Mutating an antibody Fv against an Eisenbergiella carrier domain-containing protein

Target, the Eisenbergiella carrier domain-containing protein (residues unprefixed): MMEKNIEKKVFNIFNKFVSGDRLDLLWNKERDSCLTSEIWGFSALDMLVLYFEIEKEFNIKAESYMVLEYGFSTVNKILRILQGGEVKG

Starting Fv (heavy chain H:, light chain L:, each numbered sequentially): VH: EVQLVQSGAEVKKPGDSLKISCKGSGYTFTDDYWGWVRQKPGKGLEWMGIILPEFSYIRYSPSSLGQVSISVDKSISTAYLQWSSLKASDTAMYYCARLQLTQVGYRYTLYIEYWGQGTLVTVSS VL: QSVLTQPPSVSAAPGQKVTISCSGSNSNIGRRGVSWYQQLPETAPKLLIYENSNRASGIPDRFSGSKSGTSATLGITGLQTGDEADYYCGTNEHDSVQIVFGTGTKVTVL

Structure prediction before any mutation:
């Protein structure tokens, strides 16, 4: 699976939550910053919608929603989950 | 025409169990978002909780957590509100709700698009 | 504790205009869409306004909604006796998926 295709898809999803110019800035500088921090400003409902958009795009199982929600705290954590799936085991 | 039809009024005693229902009809939904609203006698509207059954997602308000259970049977488009042991303070009108997700600017909001007619629950000793 | 504060009552003569305020904070109204609900006497509430200013299907244009900063306003022009009801605002908190209602306003037609 091409990592750049996954990152591009996630970036496009984030356009629903952040204007294009601001998204470019945050994507370049804040991918390790918490999405619910004042930097990104996501509400609890925004995080829920983000999870739904990612689940729909990548067909992720909802069985461990709380675990995936914790793993979705930053852009880079989301990308790591999507690029590797589960931790090698 | 969209309708949410709730089960009939209930007169109960403290300690009784109760399950009330809300059947939805007349719609095609892309989102399956349900909620419950309580209105105690002479008081305003109070949100109880939300359920998104497709995602196994349930969240209760602080006043409802541990006091009541919300569930949905998707096969018959019916939401439920259930008590294992009623208290006199549970006396209220209970409304089921169908929620709509909307976006203003870059932020999402939920609102109640459809309301059931209400189920009056009276709990007295 | 999030609280959406509304005046307890407003009144006016038939044909007049009333406005109902809904005061919140930066964590709710300031960042989220506002909805308005009408509850006629002894009936279930119904949706009037969503997304700050959009009327629900079948709601006449004498009902209007607006938002400024951390406050929202419902306006009713051409007041009619059938408008006597309780009116509630609603929105979401920043840190919750739950709906928060206003304290409610009784409209009386004199």
């Amino acid at each position: 699976m091409m990592e750049k295709n996954i990152e591009k898809k996630v970036f496009n999803i984030f356009n629903k939550f952040v204007s294009g110019d601001r998204l470019d800035l945050l994507w370049n500088k804040e991918r390790d910053s918490c999405l619910t921090s004042e930097i990104w400003g996501f509400s609890a409902l925004d995080m829920l919608v983000l999870y739904f958009e990612i689940e729909k795009e990548f067909n992720i199982k909802a069985e461990s929603y709380m675990v995936l929600e914790y793993g979705f705290s930053t852009v880079n954590k989301i990308l790591r989950i999507l690029q590797g799936g589960e931790v090698k085991g | 025409e969209v309708q949410l039809v709730q089960s009939g009024a209930e007169v109960k005693k403290p300690g009784d169990s109760l399950k009330i229902s809300c059947k939805g009809s007349g719609y095609t939904f892309t989102d399956d978002y349900w909620g419950w609203v309580r209105q105690k006698p002479g008081k305003g509207l109070e949100w109880m909780g939300i359920i998104l059954p497709e995602f196994s997602y349930i969240r209760y308000s602080p006043s409802s957590l541990g006091q009541v259970s919300i569930s949905v049977d998707k096969s018959i488009s019916t939401a439920y509100l259930q008590w294992s042991s009623l208290k006199a303070s549970d006396t209220a009108m209970y409304y089921c709700a169908r929620l709509q997700l909307t976006q203003v600017g870059y932020r999402y909001t939920l609102y109640i698009e459809y309301w059931g007619q209400g189920t009056l629950v009276t709990v007295s000793s | 504790q999030s609280v959406l504060t509304q005046p307890p009552s407003v009144s006016a003569a038939p044909g007049q205009k009333v406005t109902i305020s809904c005061s919140g904070s930066n964590s709710n109204i300031g960042r989220r869409g506002v909805s308005w609900y009408q509850q006629l006497p002894e009936t279930a509430p119904k949706l009037l306004i969503y997304e700050n200013s959009n009327r629900a299907s079948g709601i006449p244009d004498r009902f209007s909604g607006s938002k400024s900063g951390t406050s929202a306003t419902l306006g009713i022009t051409g007041l009619q006796t059938g408008d006597e009801a309780d009116y509630y605002c609603g929105t979401n908190e920043h840190d919750s998926v739950q709906i928060v209602f206003g304290t409610g306003t009784k409209v009386t037609v004199l």

All structures and binding effects were predicted from computer models, not measured.

1. The binder bearing H:p.Leu101Gln/H:p.Tyr106Asn/H:p.Tyr108Leu was predicted to fall far short of the starting template. In CDR-H3, H:Leu101 and H:Tyr108 had covered the target's helical Leu45 and Val49, while both tyrosines met Phe17 and H:Tyr106 lay along Lys16 to Ser19. No reliable pose emerged, plausibly because smaller or polar replacements covered this greasy surface poorly.

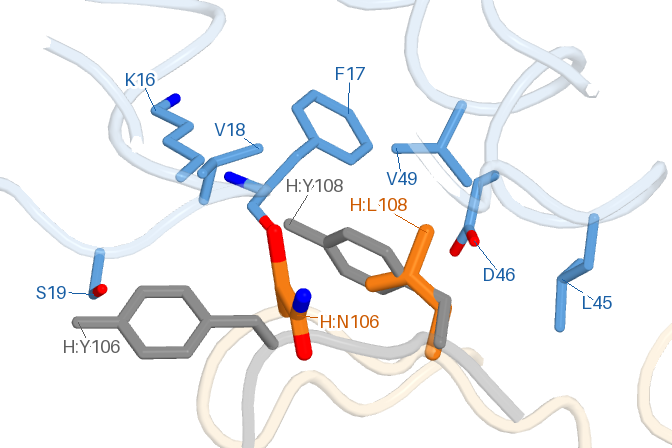
H:p.Tyr106Asn/H:p.Tyr108Leu near target Phe17, Leu45 and Val49, with old side chains gray, new ones orange and target residues blue. Dashes in these pictures mark polar contacts in a single prediction; the text goes by what most predictions agree on, which may be fewer bonds.

2. With H:p.Tyr108Arg/H:p.Leu110Pro/L:p.Arg32Thr, the complex was expected to form far less readily. The model could not place this variant with confidence. It gave up two hydrophobic side chains on Leu45, plus the CDR-L1 arginine that had hydrogen-bonded to Ser43 and paired with Asp46. Proline may also have distorted CDR-H3.

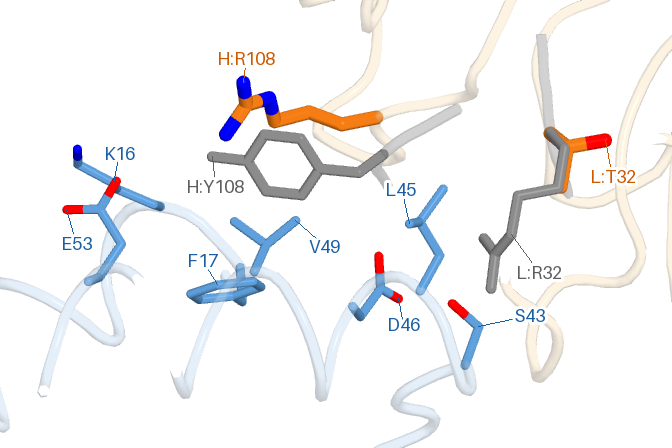
H:p.Tyr108Arg/L:p.Arg32Thr overlaid on the template's pose, near target Phe17, Ser43, Leu45 and Asp46.

3. The H:p.Leu52Ile/H:p.Tyr57His/H:p.Arg107Leu/L:p.His94Asn variant, as modelled, seemed a much weaker binder. In CDR-H2, H:Leu52 had rested on Phe52, and H:Tyr57 on Leu48 and Tyr65. H:Arg107 had grazed Gly41 and Asp46, while L:His94 in CDR-L3 met Ser43 and bonded backbone to backbone with Ala44. Without a dependable pose, no culprit could be identified.

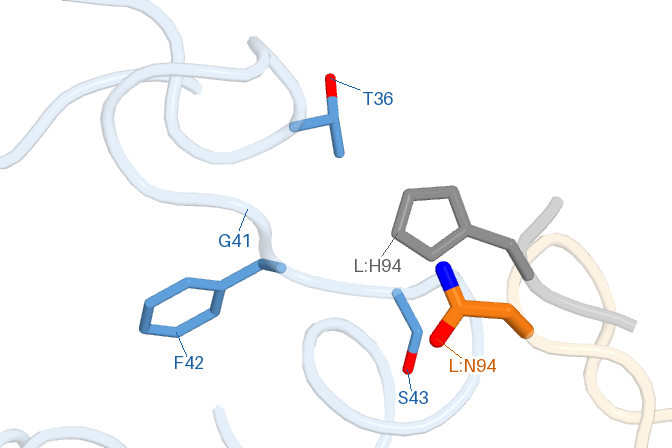
L:p.His94Asn with target Thr36, Gly41, Phe42 and Ser43.

4. Against the template, H:p.Tyr106Trp/H:p.Arg107Phe/H:p.Tyr108Phe/H:p.Leu110Thr lost heavily on predicted affinity, and its placement was uncertain. Keeping rings at both tyrosine sites was not enough in this combination. Altered ring shapes, the lost charge near Asp46 or thinner cover over Leu45 could each have mattered.

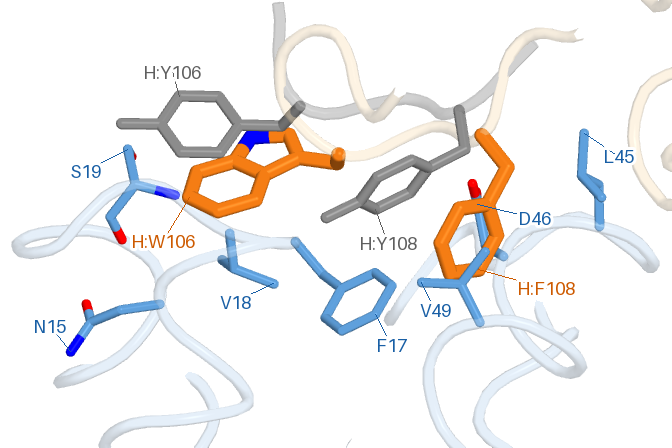
H:p.Tyr106Trp/H:p.Tyr108Phe overlaid on the template's pose, near target Phe17, Val18, Leu45 and Val49.

5. The model suggested that H:p.Phe55Tyr/H:p.Gln103Asn/L:p.Asp95Thr enhanced recognition, and this became the template. H:Tyr55 kept the packing on Phe52, though not on Glu55. The shorter H:Asn103 still hydrogen-bonded to Lys16's backbone, L:Thr95 skimmed Ala44 as aspartate had, and H:Tyr106 picked up Asn15. Such similar contacts did not clearly explain the gain.

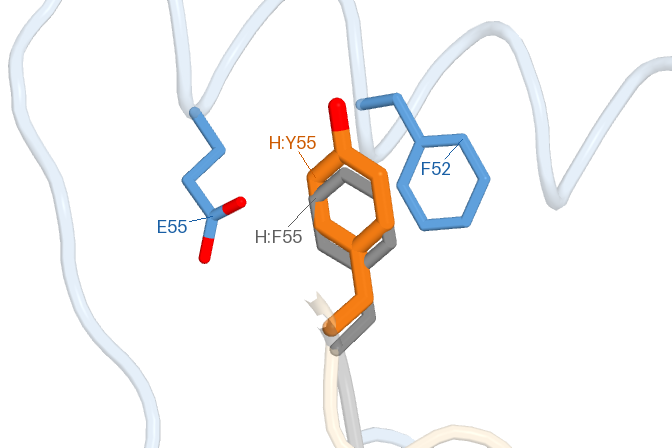
H:p.Phe55Tyr beside target Phe52 and Glu55.

6. The binder bearing H:p.Arg107Lys/L:p.Asn92Gly/L:p.Ser96Gly outperformed the template in the prediction and replaced it. H:Arg107 had lacked a steady contact in that template, whereas lysine hydrogen-bonded to Gly41's backbone and formed a salt bridge with Asp46. Meanwhile, L:Arg32 lost its bonds to Ser43 and Asp46. L:Gly92 dropped a marginal Leu45 contact, and L:Gly96 still brushed Ala44. Lysine's fit against the acid and loop backbone may have helped, though the glycines could have too.

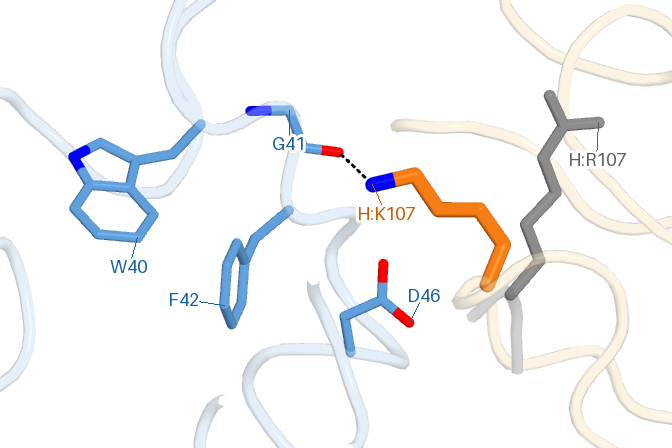
H:p.Arg107Lys with target Trp40, Gly41, Phe42 and Asp46.

7. After H:p.Tyr33Lys/H:p.Leu52Ala/L:p.Glu93Tyr/L:p.Gly96Ile, the complex was predicted to form much less readily. Lysine lost the faint touch that H:Tyr33 in CDR-H1 had made on Phe52, and alanine no longer reached that ring, so exposing it was a plausible cost. L:Tyr93 lost a slight Ser43 contact and L:Ile96 only skimmed Ala44, although L:Arg32 regained its Ser43 bond.

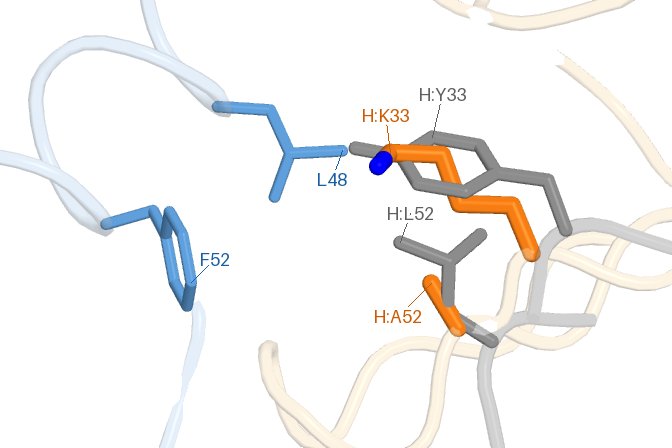
H:p.Leu52Ala/H:p.Tyr33Lys near target Leu48 and Phe52.

8. The modelled H:p.Thr28Ser/H:p.Tyr33Phe/H:p.Thr109Gln variant seemed about equal to the template as a binder and was not kept. H:Phe33 settled against Leu48 and Phe52, more fully than tyrosine had, and L:Arg32 bonded to Ser43. H:Ser28 stayed off the target, and H:Gln109, like threonine, only grazed Leu45. The extra contacts brought no evident net benefit.

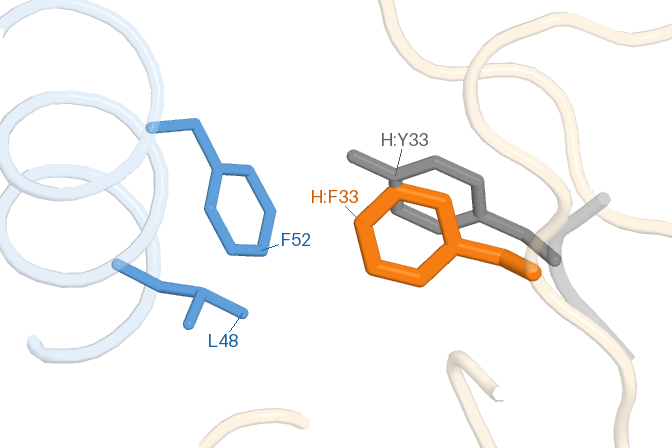
H:p.Tyr33Phe beside target Leu48 and Phe52.

9. Against the template, H:p.Tyr55Arg/H:p.Tyr108Gln/H:p.Thr109Ile lost badly on computed affinity. H:Arg55 stayed on Phe52 and added a Glu55 salt bridge, while H:Ile109 remained marginal at Leu45. H:Gln108 still met Phe17, Leu45 and Val49, but touched Asp46 without the former backbone hydrogen bond. H:Lys107 lost both its bonds and H:Leu110 left Leu45, while L:Arg32 recovered Ser43 and Asp46. The new ion pairs apparently could not offset a loosened CDR-H3.

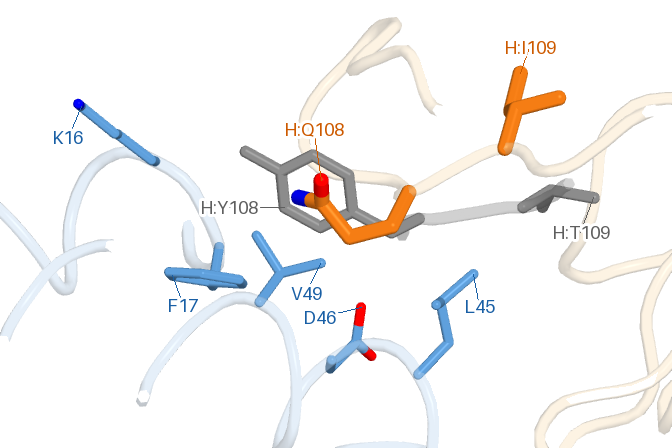
H:p.Tyr108Gln/H:p.Thr109Ile near target Phe17, Leu45, Asp46 and Val49.

10. The model suggested that H:p.Lys107Gln/H:p.Tyr108Ile/L:p.Arg32Ser/L:p.His94Phe severely hindered recognition, and it found no trustworthy pose. Both cations that had taken turns pairing with Asp46 were gone, along with the ring over Phe17, Leu45 and Val49. L:His94 had bonded to Ala44 through its backbone, so any harm from phenylalanine there may have been indirect.

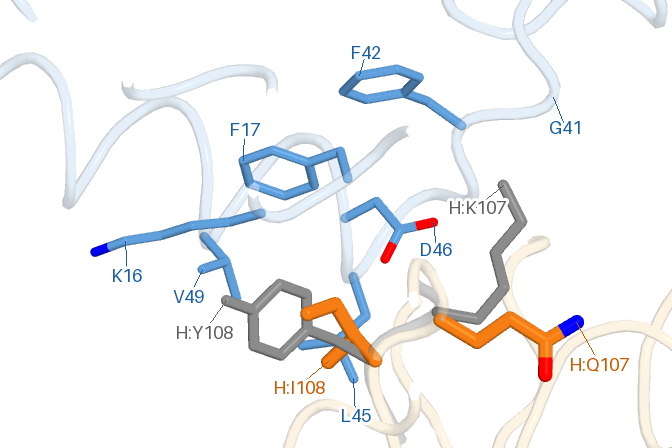
H:p.Tyr108Ile/H:p.Lys107Gln overlaid on the template's pose, near target Phe17, Gly41, Leu45 and Asp46.

11. The binder bearing H:p.Tyr55Val/H:p.Tyr57Trp/H:p.Tyr106Thr/H:p.Leu110Tyr was predicted to underperform the template by a wide margin. The original residues had covered Phe52, Leu48, the stretch from Phe17 to Ser19, and Leu45, respectively. Shrinking two and enlarging two may have spoiled the shape match, but no settled pose was available to check.

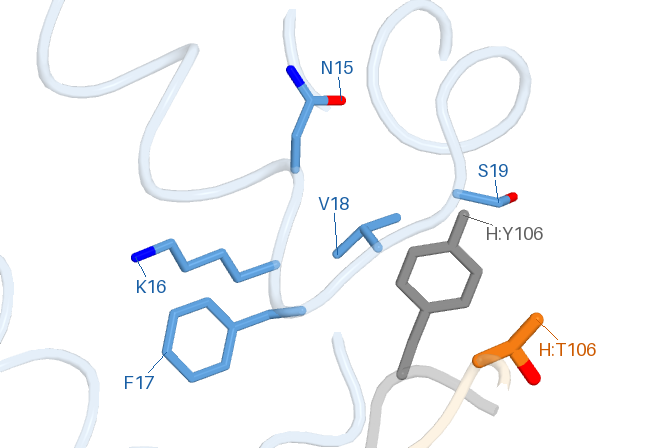
H:p.Tyr106Thr overlaid on the template's pose, beside target Asn15 to Ser19.

12. With H:p.Tyr33Phe/H:p.Leu52His/H:p.Thr109Gln/L:p.Gly33Ala, the complex was expected to form more readily, making this the new template. As in variant 8, H:Phe33 met Leu48 and Phe52, H:Gln109 grazed Leu45, and L:Arg32 bonded to Ser43. H:His52 took over leucine's contact with Phe52, while L:Ala33 stayed clear of the target. Since variant 8 had only tied, the difference pointed to histidine's ring against Phe52, an indirect effect of alanine, or the retained H:Thr28.

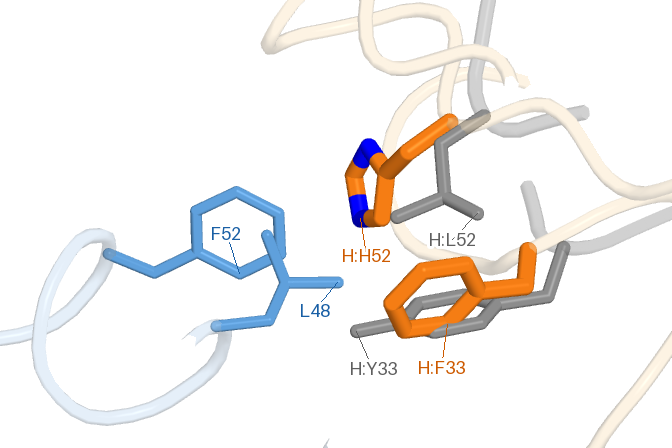
H:p.Tyr33Phe/H:p.Leu52His beside target Leu48 and Phe52.

13. The H:p.Tyr57Ser/H:p.Leu101Val/H:p.Tyr106Lys/L:p.Val97Leu variant seemed a far weaker binder in the model. H:Ser57 lost Leu48, and H:Val101 left Leu45 and scarcely reached Val49. L:Leu97 kept Ala44 and Leu45 but also lost Leu48. H:Lys106 held Phe17 and Val18, trading Ser19 for a hydrogen bond to Asn15's backbone. Reduced hydrophobic cover of the helix probably outweighed that bond.

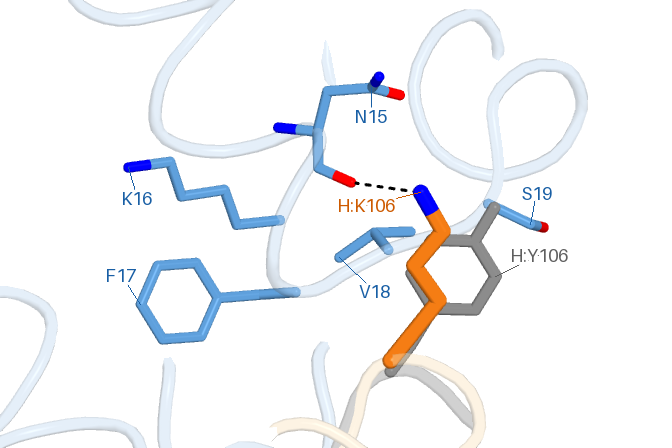
H:p.Tyr106Lys beside target Asn15 to Ser19.

14. Against the template, H:p.Phe33Trp/H:p.Tyr57Phe/H:p.Tyr106Glu lost by a long way on predicted affinity. H:Trp33 kept Leu48 and Phe52, and H:Phe57 added Phe52 to its Leu48 contact. H:Glu106 preserved tyrosine's neighbours, adding hydrogen bonds to Ser19 and a salt bridge to Arg22. These contacts did not explain the loss, though stripping water from a carboxylate beside Phe17 and Val18 could have been costly.

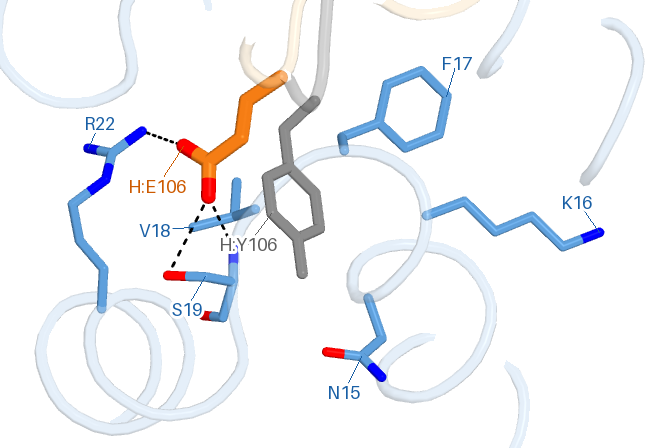
H:p.Tyr106Glu with target Phe17, Val18, Ser19 and Arg22.

15. The model suggested that H:p.Tyr106Phe/H:p.Tyr108Glu/L:p.Arg31Ser/L:p.Val97Thr greatly hindered recognition, leaving the pose unresolved. H:Tyr106 lost only its hydroxyl, but glutamate put negative charge at a hydrophobic site near Asp46. Serine removed L:Arg31's salt bridge to Glu38, and threonine added polarity where valine had met Ala44, Leu45 and Leu48. Any of these could have contributed.

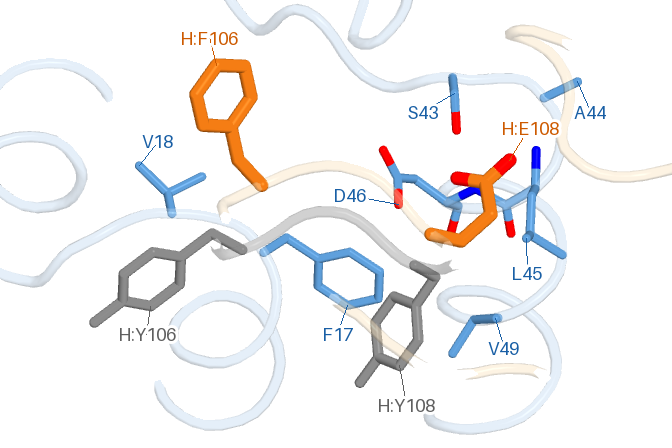
H:p.Tyr106Phe/H:p.Tyr108Glu overlaid on the template's pose, near target Phe17, Val18, Leu45 and Asp46.

The best design was variant 12, which also carried the mutations of variants 5 and 6. It had a confidently modelled interface and was predicted to bind far better than the starting Fv.

Final sequence: VH: EVQLVQSGAEVKKPGDSLKISCKGSGYTFTDDFWGWVRQKPGKGLEWMGIIHPEYSYIRYSPSSLGQVSISVDKSISTAYLQWSSLKASDTAMYYCARLQLTNVGYKYQLYIEYWGQGTLVTVSS VL: QSVLTQPPSVSAAPGQKVTISCSGSNSNIGRRAVSWYQQLPETAPKLLIYENSNRASGIPDRFSGSKSGTSATLGITGLQTGDEADYYCGTGEHTGVQIVFGTGTKVTVL

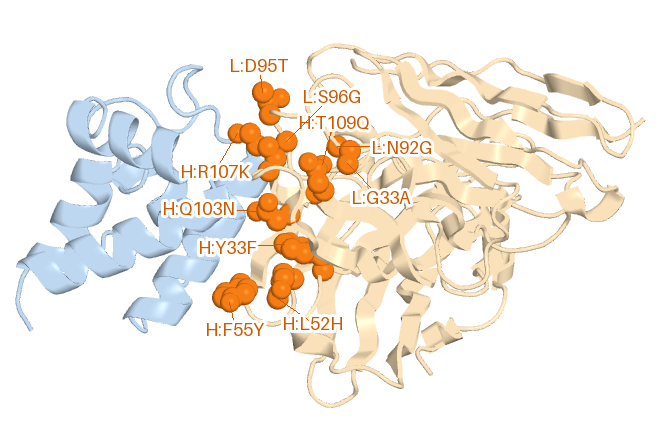
The whole final complex, with the target pale blue, the binder pale orange and side chains that differ from the start as orange spheres.

Mutations always came in groups, so individual preferences remain inferences. The predictions favored hydrophobic cover of the target's helix: H:Tyr108 and H:Leu101 over Leu45 and Val49, H:Leu110 on Leu45, and H:Tyr57 and L:Val97 on Leu48. They also favored H:Tyr106 along Phe17 to Ser19. Every variant altering any of these six fared far worse. Around Phe52, they favored the rings of H:Phe33, H:His52 and H:Tyr55.

At the polar edges, the favored design placed positive charge against the acids, with H:Lys107 at Asp46 and L:Arg31 at Glu38. Hydrogen bonds ran from H:Asn103 to Lys16's backbone, from L:Arg32 to Ser43, and between the backbones of L:His94 and Ala44. The predictions argued against shrinking the hydrophobic side chains, removing the charge at H:107, or trading the CDR-H3 tyrosines for polar or charged residues, even where new hydrogen bonds or salt bridges appeared.